# Changing a minibinder against an ArsR family regulator

The surface this binder covers is a patch of leucine, phenylalanine and valine side chains on helices, bordered by charged residues and a loop with exposed backbone. It belongs to an ArsR family transcriptional regulator from the TACK group.

Target sequence: MELRYWPYVIPLPMRKENRLRFLLKVFGSDVAVGILELTPLEGKIAQKELIEKLPYSNKTIINHLNSLVSMGVLRESMEKVVRCGRHVWVKYYSLSEIGRWIALLIGPKEPVERKLLERVVRESFRLYVKSLLELCEKYELHIDLLLSIVDEELKRLRSSG

The 63-residue starting minibinder: NEKIIKKVLEIFKMAEEFESAKEFLEAYEKKFGDEEESEEEAFFVSIALQHSAIYLVLKKRAQ

Computed backbone of the complex, before any changes:
């Protein structure tokens, strides 16, 4: 059996050029994929940790992080911490709602607690189904196709189980 | 609708010809980048491109 993965519809920029740029910068970049593999599905990761764990130059990693933030895949934040008796600002990254969906599709590198994984999958799938229903209503597409696909996959799973 | 179906099938065919999402997406841009695109076409093309790009990312990682 081939690799199976969930569909797939992520909100993309409406303009054709921006859509392609998004796809290239996220899925067409080993650096971006690596960043998303390391960014936790819940919580945040320090910029320094990403730089330490990825086999790319600091400039390359930072440029890709800035790109992912500008596209709405990541959110950046800053936190003041005490280091060697001084207050310093530390930059952190977390996944946006769309970023969590993309990270699940790519697959995290580290094991994920089962309850967290179930929560993220449920919320991502609920958003996906809601978005797809809205698109079907807007464009008068046949929602019965979606429902029949779900039924077919459930039947296939049960017959093999 | 016939034009859209043909384009979607060509996108899937192109995805099988490349080993990386980058090469695939660059080839798509070269071939179709200058074409005008209706809203309906954009919807189906977006789905095909996402699916193909993700497939290539996962295929590469399985190596």
């Amino acid at each position: 059996m081939e690799l199976r993965y969930w569909p797939y519809v992520i909100p993309l920029p409406m303009r054709k050029e921006n859509r392609l740029r998004f796809l290239l910068k996220v899925f067409g970049s080993d650096v971006a994929v690596g960043i998303l593999e390391l960014t936790p599905l819940e919580g945040k990761i320090a910029q320094k940790e990403l730089i330490e764990k990825l086999p790319y130059s600091n400039k390359t990693i930072i440029n890709h992080l800035n790109s992912l933030v500008s596209m709405g895949v990541l959110r950046e934040s800053m936190e003041k911490v005490v280091r060697c008796g001084r207050h310093v600002w530390v930059k952190y990254y977390s996944l946006s709602e769309i970023g969590r969906w993309i990270a699940l599709l790519i697959g995290p590198k580290e094991p994920v607690e089962r309850k967290l994984l179930e929560r993220v999958v449920r919320e991502s799938f609920r958003l996906y189904v809601k978005s797809l229903l809205e698109l079907c209503e807007k464009y008068e597409l046949h929602i019965d196709l979606l429902l029949s696909i779900v039924d077919e996959e459930l039947k296939r799973l049960r017959s093999s189980g | 609708n016939e034009k859209i179906i043909k384009k979607v099938l060509e996108i899937f065919k192109m995805a099988e010809e490349f080993e990386s999402a980058k090469e695939f997406l660059e080839a798509y841009e070269k071939k179709f980048g200058d074409e005008e695109e209706s809203e309906e076409e954009a919807f189906f093309v977006s789905i095909a491109l996402q699916h193909s790009a993700i497939y290539l990312v996962l295929k590469k990682r399985a190596q």

Every structure and binding effect here is computed, not measured. A script picks the changes, and each variant is built on and compared with the working design, the best so far.

## F32->Y, E37->D, K60->F

In the binder's helix 2, F32 makes a backbone hydrogen bond to target K16. Loop residue E37 rests against that lysine and pairs with target R19, while K60 in helix 3 pairs with target D30.

Computed against the working design, the result is strongly negative for binding, and no reliable pose emerges. Shortening one salt bridge partner and removing another may be responsible.

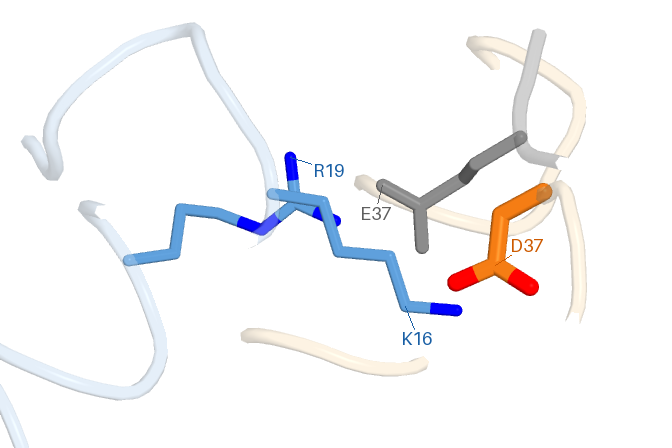
Binder E37->D near target K16 and R19, with the old side chain gray, the new one orange and target residues blue. These views use one predicted model apiece and draw its polar contacts as dashes; some don't hold up in repeat predictions, and the text doesn't count them.

## F43->P, S46->N, H51->F

Along helix 3, F43 lies against target L135, S46 grazes target L12 and R19, and H51 has no lasting contact.

Honestly, the prediction looks like a big step backward. The binder finds no dependable placement, plausibly because proline disrupts the helix's backbone hydrogen bonding.

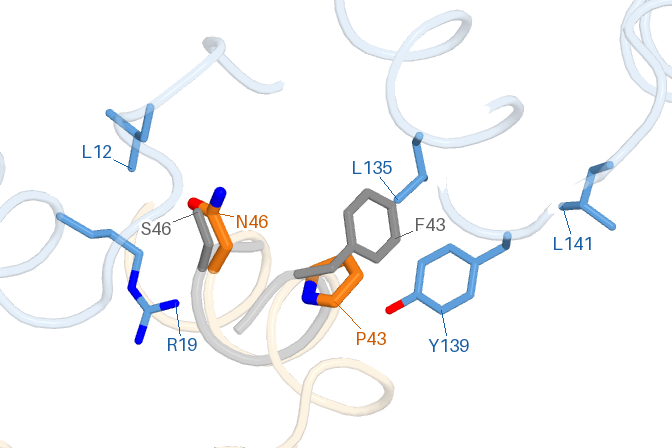
F43->P and S46->N with target L12, R19 and L135.

## S46->L, L49->K, Y55->F

Also in helix 3, L49 sits against target L23, S46 only brushes the target, and Y55 makes no consistent contact.

The predicted result, in summary: a major setback, with no trustworthy pose. Lysine at position 49 would put a charge against a greasy surface, a likely cost.

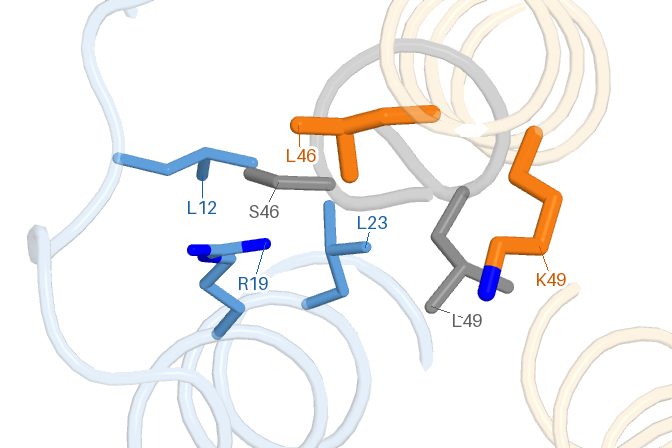
S46->L and L49->K with target L12, R19 and L23.

## A21->G, E26->F, F44->L, L58->F

In helix 2, A21 touches target F27 and E26 skims target L24. In helix 3, L58 meets target I106, while F44 has no regular partner.

Predicted binding trails far behind the working design's, and the pose is uncertain. Glycine may loosen helix 2 while giving up alanine's contact with the ring.

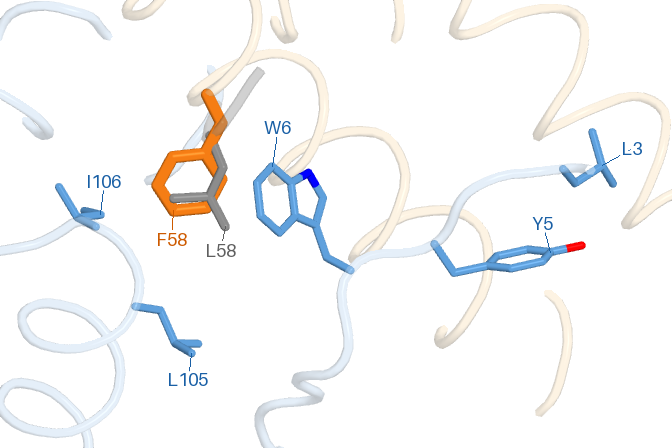
L58->F with target Y5, W6, L105 and I106.

## E35->D, E37->Q, E39->M, V45->E

The binder's loop holds target K16 through a backbone hydrogen bond from E35, and target R19 through E37's salt bridge. Helix 3's E39 grazes target M14 and Y139, and V45 grazes target R19.

In this variant, modelled recognition of the target is much poorer. No clear pose remains to inspect, but neutral glutamine cannot keep the salt bridge, which may contribute.

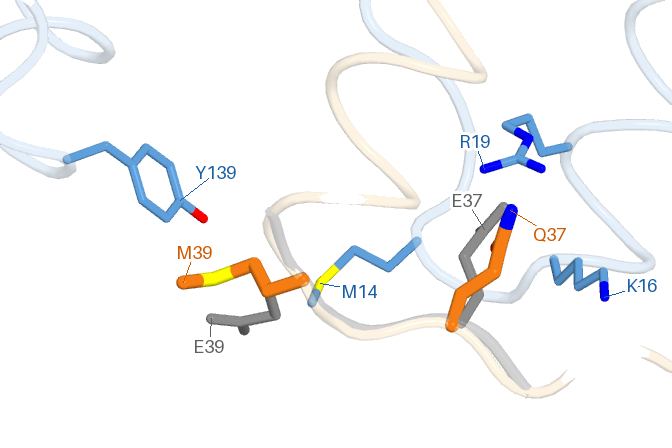
Binder E39->M and E37->Q, laid onto the earlier design's pose, with target M14, K16, R19 and Y139.

## K22->S, F32->Q, F43->W, S46->Q

Helix 2's K22 lies over target G28, and F32 bonds to target K16. Helix 3's F43 meets target L135, and S46 lightly touches target L12 and R19.

This variant is predicted to bind far less tightly than the working design and cannot be placed reliably. Larger side chains at positions 43 and 46 could crowd the interface.

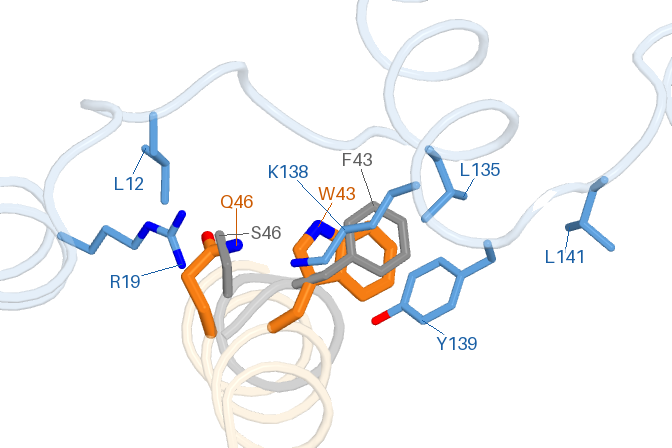
F43->W and S46->Q with target L12, R19, L135 and Y139.

## E37->W, I54->W, Y55->I

Binder E37 supplies the salt bridge to target R19. In helix 3, I54 presses on target F27, while Y55 has no stable partner.

Against the working design, the computed effect on binding is sharply negative, leaving the pose unresolved. The tryptophans remove a charge pair and may overfill the space beside target F27.

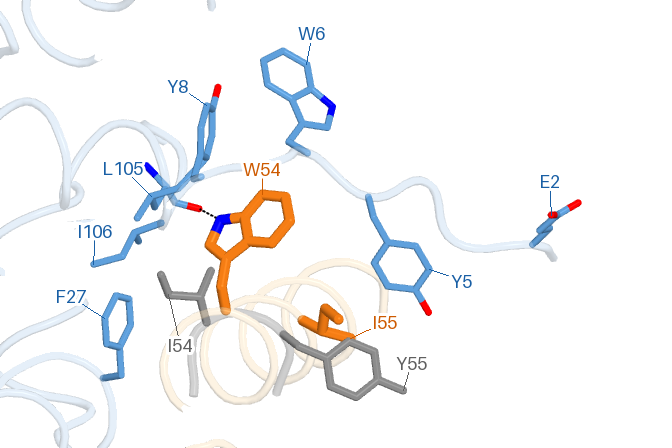
I54->W and Y55->I with target Y8, F27, L105 and I106.

## E29->D, E37->K, F43->M, L58->D

Helix 2's E29 leans on target L20, and binder E37 pairs with target R19. F43 and L58 cover target L135 and I106, respectively.

Frankly, the modelled variant looks like a long step backward, with no convincing pose. Lysine probably repels target R19, and aspartate would poorly match target I106.

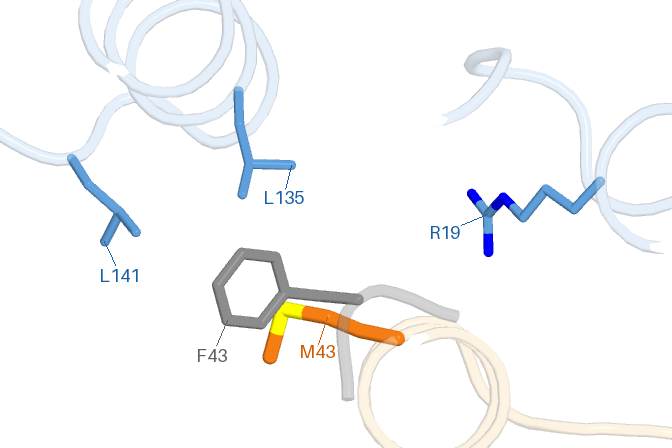
F43->M with target R19, L135 and L141.

## K22->L, E29->M

These changes replace charged residues on helix 2 with hydrophobic ones. K22 contacts target G28, and E29 contacts target L20.

In short, the prediction is a large setback, and the binder's position becomes uncertain. The contacts do not explain why, since methionine would seem a reasonable neighbour for leucine.

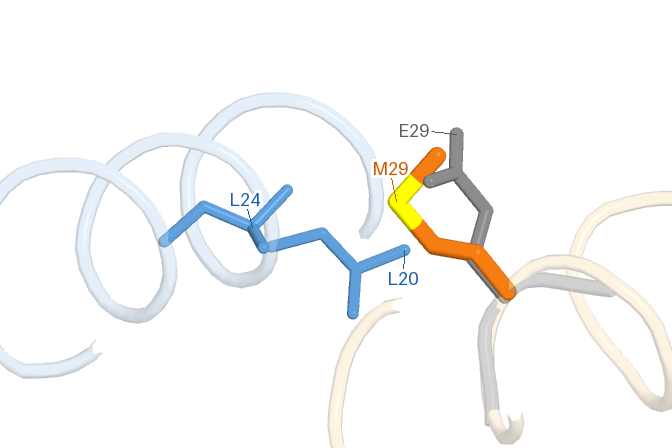
E29->M with target L20 and L24.

## Y28->K, E29->D, Y55->I, L58->A

On helix 2, Y28 brushes target R19 and L20, and E29 rests on the latter. On helix 3, L58 touches target I106 and Y55 has no persistent contact.

Expected binding falls well short of the working design's, without a credible pose. Shorter side chains may lose packing, and lysine would add positive charge near target R19.

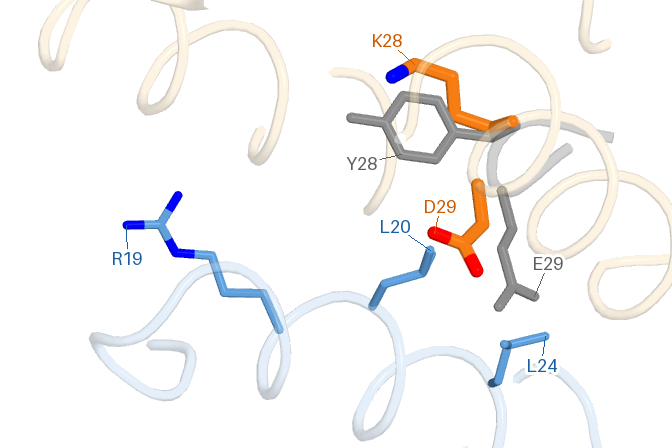
E29->D and Y28->K with target R19, L20 and L24.

## E29->M, S46->W, V57->L, R61->M

E29 touches target L20, and S46 skims target L12 and R19. Late in helix 3, V57 nestles against target F27 and V33. R61 pairs with target E37 and hydrogen-bonds to the backbone of target I106 and G107.

Here, predicted recognition is far poorer, and no pose is dependable. Methionine cannot replace arginine's polar bonds, and tryptophan may not fit where serine does.

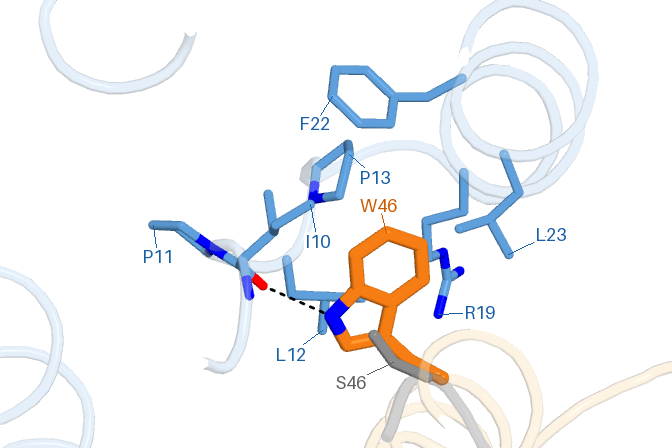
S46->W with target L12, R19, F22 and L23.

## H51->N, Y55->H

H51 and Y55 sit a turn apart on helix 3, and neither touches the target consistently.

This variant is predicted to bind more tightly, and it becomes the working design. N51 now lies against target P7 and Y8 and hydrogen-bonds to the Y8 backbone, while H55 reaches target L3. Binder I47 loses its contact with target Y8. A small amide suits exposed backbone, so a better hold on this loop probably helps, though neither change is tested alone.

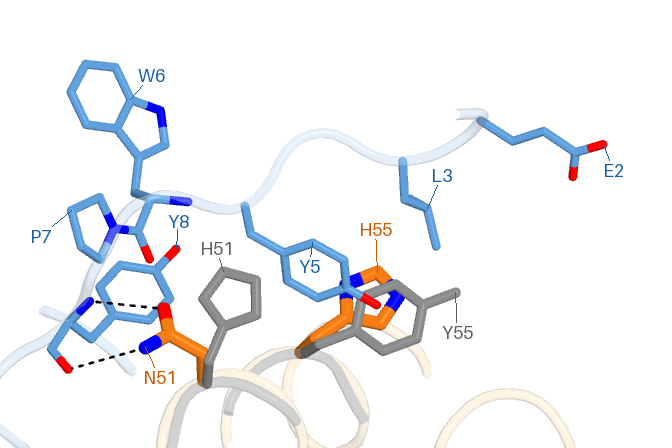
H51->N and Y55->H with target L3, P7 and Y8.

## F12->Y, E26->L, L58->R

F12 in helix 1 has no regular target contact. E26 just reaches target L24, and L58 rests on target I106.

The computed comparison is positive for binding, and all three changes carry forward. L26 settles against target L24, R58 contacts target L105 and hydrogen-bonds to its backbone, and binder V57 picks up target I106. Y12 has no steady partner here. The gain may come from matching leucine with leucine, from arginine's ability to both pack and donate hydrogen bonds, or from both.

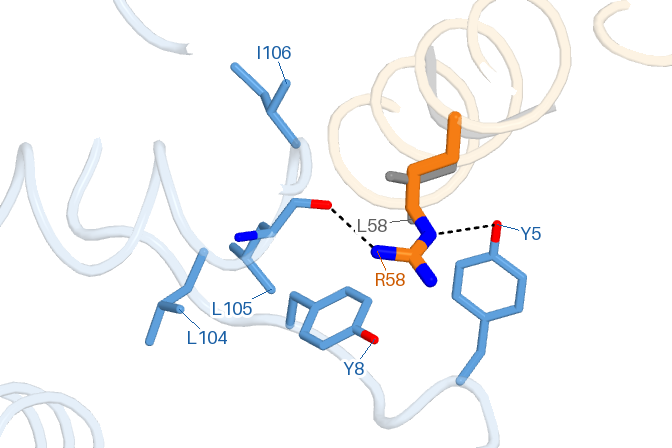
L58->R with target L104, L105 and I106.

## L9->E, K13->R, F44->Y, K59->R

L9 and K13 belong to helix 1, and F44 and K59 to helix 3. None maintains contact with the target.

The verdict is a predicted improvement, so these changes join the working design. The new residues make no lasting contacts either, although binder R58 now touches target I106. The effect may be indirect, as the contacts offer little explanation.

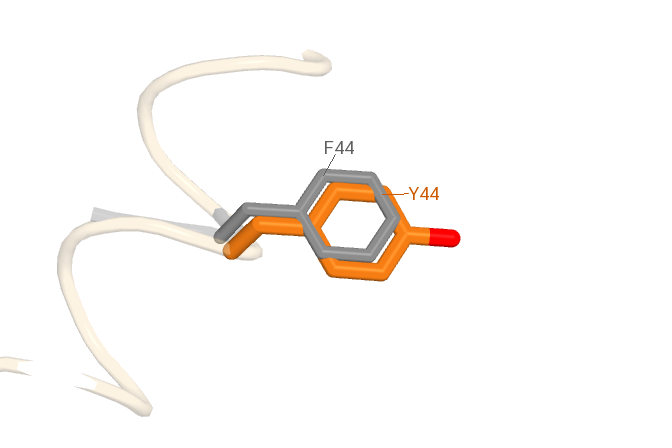
F44->Y, with no target residue close enough to draw.

## L25->F, V45->W, N51->F, I54->M

Helix 2's L25 fits among target L20, L23 and L24, and I54 meets target F27 and L105. V45 grazes target R19, while N51 by now only brushes target Y5, W6 and Y8.

Modelled binding lags far behind the working design's, with no reliable placement. The added aromatic rings may be too bulky for this surface.

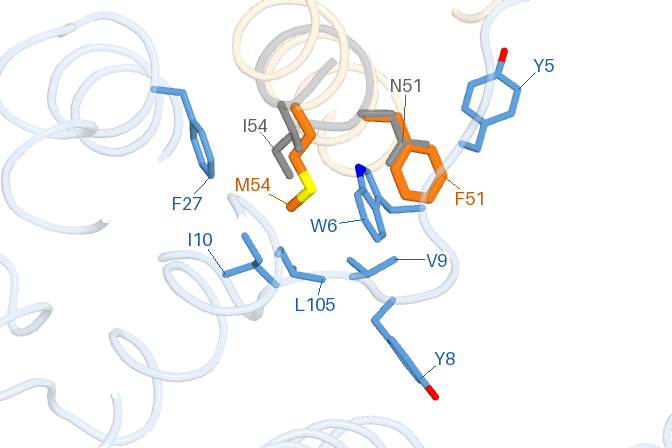
I54->M and N51->F with target W6, Y8, F27 and L105.

## A42->V, R58->L

Helix 3's A42 makes a backbone hydrogen bond to target R19. R58 bonds to the backbone of target L105 and leans on target I106.

In this variant, computed recognition is much poorer. V42 merely skims target M14 and R19, and L58 keeps target I106 but loses the hydrogen bond. Binder I54 and V57 let go of target L105 and I106, respectively. These losses apparently outweigh relief of the like-charge encounter between binder R61 and target K109, though either change could be responsible.

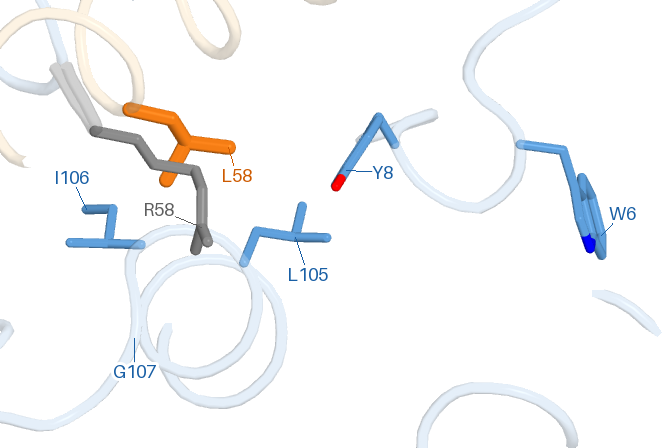
R58->L with target L105, I106 and G107.

## A21->Y, V45->Q, R61->I

A21 touches target F27, and V45 brushes target R19. R61 lies against target V33 and pairs with target E37, close to target K109.

This variant is expected to bind much less tightly than the working design. Y21 contacts target L23 and F27, Q45 has no steady partner, and I61 touches target E37 without a salt bridge. Binder K22, Y28 and N51 gain contacts, but L25 and E29 lose target L20, and L26 loses target L24. Tyrosine may be shifting helix 2, compounding the lost charge pair.

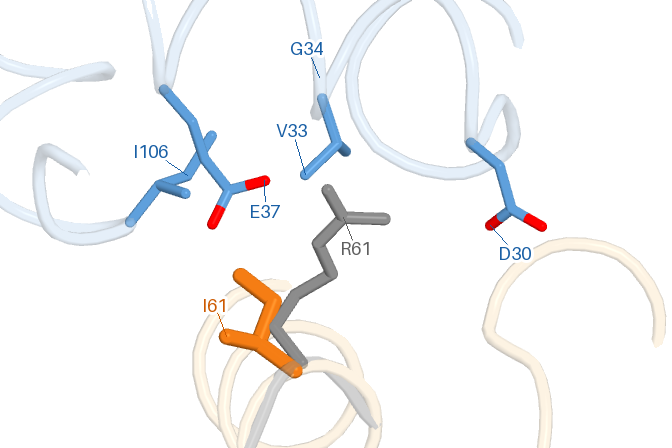
R61->I with target V33, E37 and I106.

## E16->W, Q50->Y, I54->R, V57->W

Helix 1's E16 pairs with target R4. Helix 3's Q50 lies along target V9, I10 and L12, hydrogen-bonding to the I10 backbone. Together, I54 and V57 cover target F27, V33, L105 and I106.

Honestly, this looks like a major step backward in the prediction, with no settled pose. Burying arginine and forcing large rings into close-fitting sites are plausible causes.

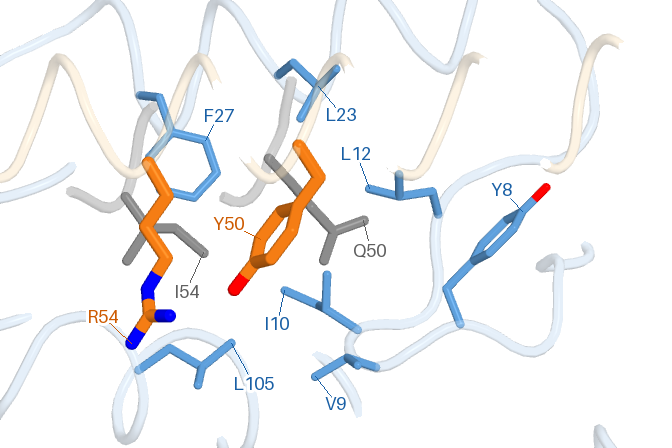
Q50->Y and I54->R with target V9, I10, L12, F27 and L105.

## The final design and what this target wants

The best design combines L9->E, F12->Y, K13->R, E26->L, F44->Y, H51->N, Y55->H, L58->R and K59->R. Its predicted binding is far better than the starting design's, and its interface is confidently modelled, with binder Y12 now against target Y5.

Final sequence: NEKIIKKVEEIYRMAEEFESAKEFLLAYEKKFGDEEESEEEAFYVSIALQNSAIHLVRRKRAQ

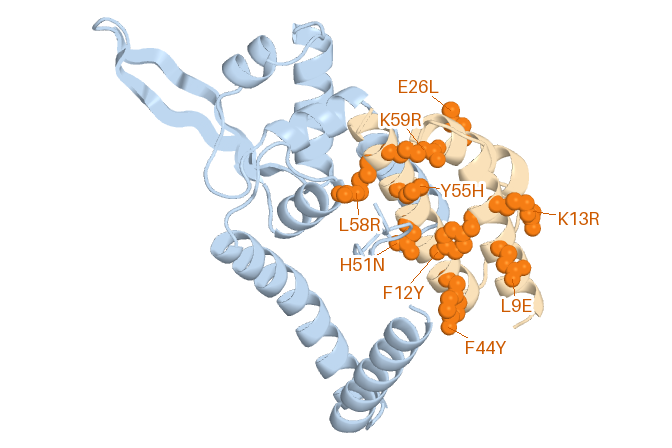
The final complex, with the target pale blue, the binder pale orange and side chains that differ from the start as orange spheres.

The predictions favor compact hydrophobic side chains at the centre. Binder A21, A53, I54 and V57 surround target F27, while L25, L26 and L49 cover the patch formed by target L20, L23 and L24.

Around that centre, they favor hydrogen bonds to exposed backbone, from binder Q50 to target I10 and from R58 to target L105. They also favor complementary charges: binder E16 with target R4, binder E37 with target R19, K60 with target D30, and R61 with target E37. Smaller polar residues at positions 51 and 55 are favored as a pair.

Because the changes come in groups, the warnings are inferences. The predictions argue against bulky rings or charges in the hydrophobic centre, proline or glycine within the contacting helices, and changes that sacrifice the surrounding salt bridges and backbone hydrogen bonds.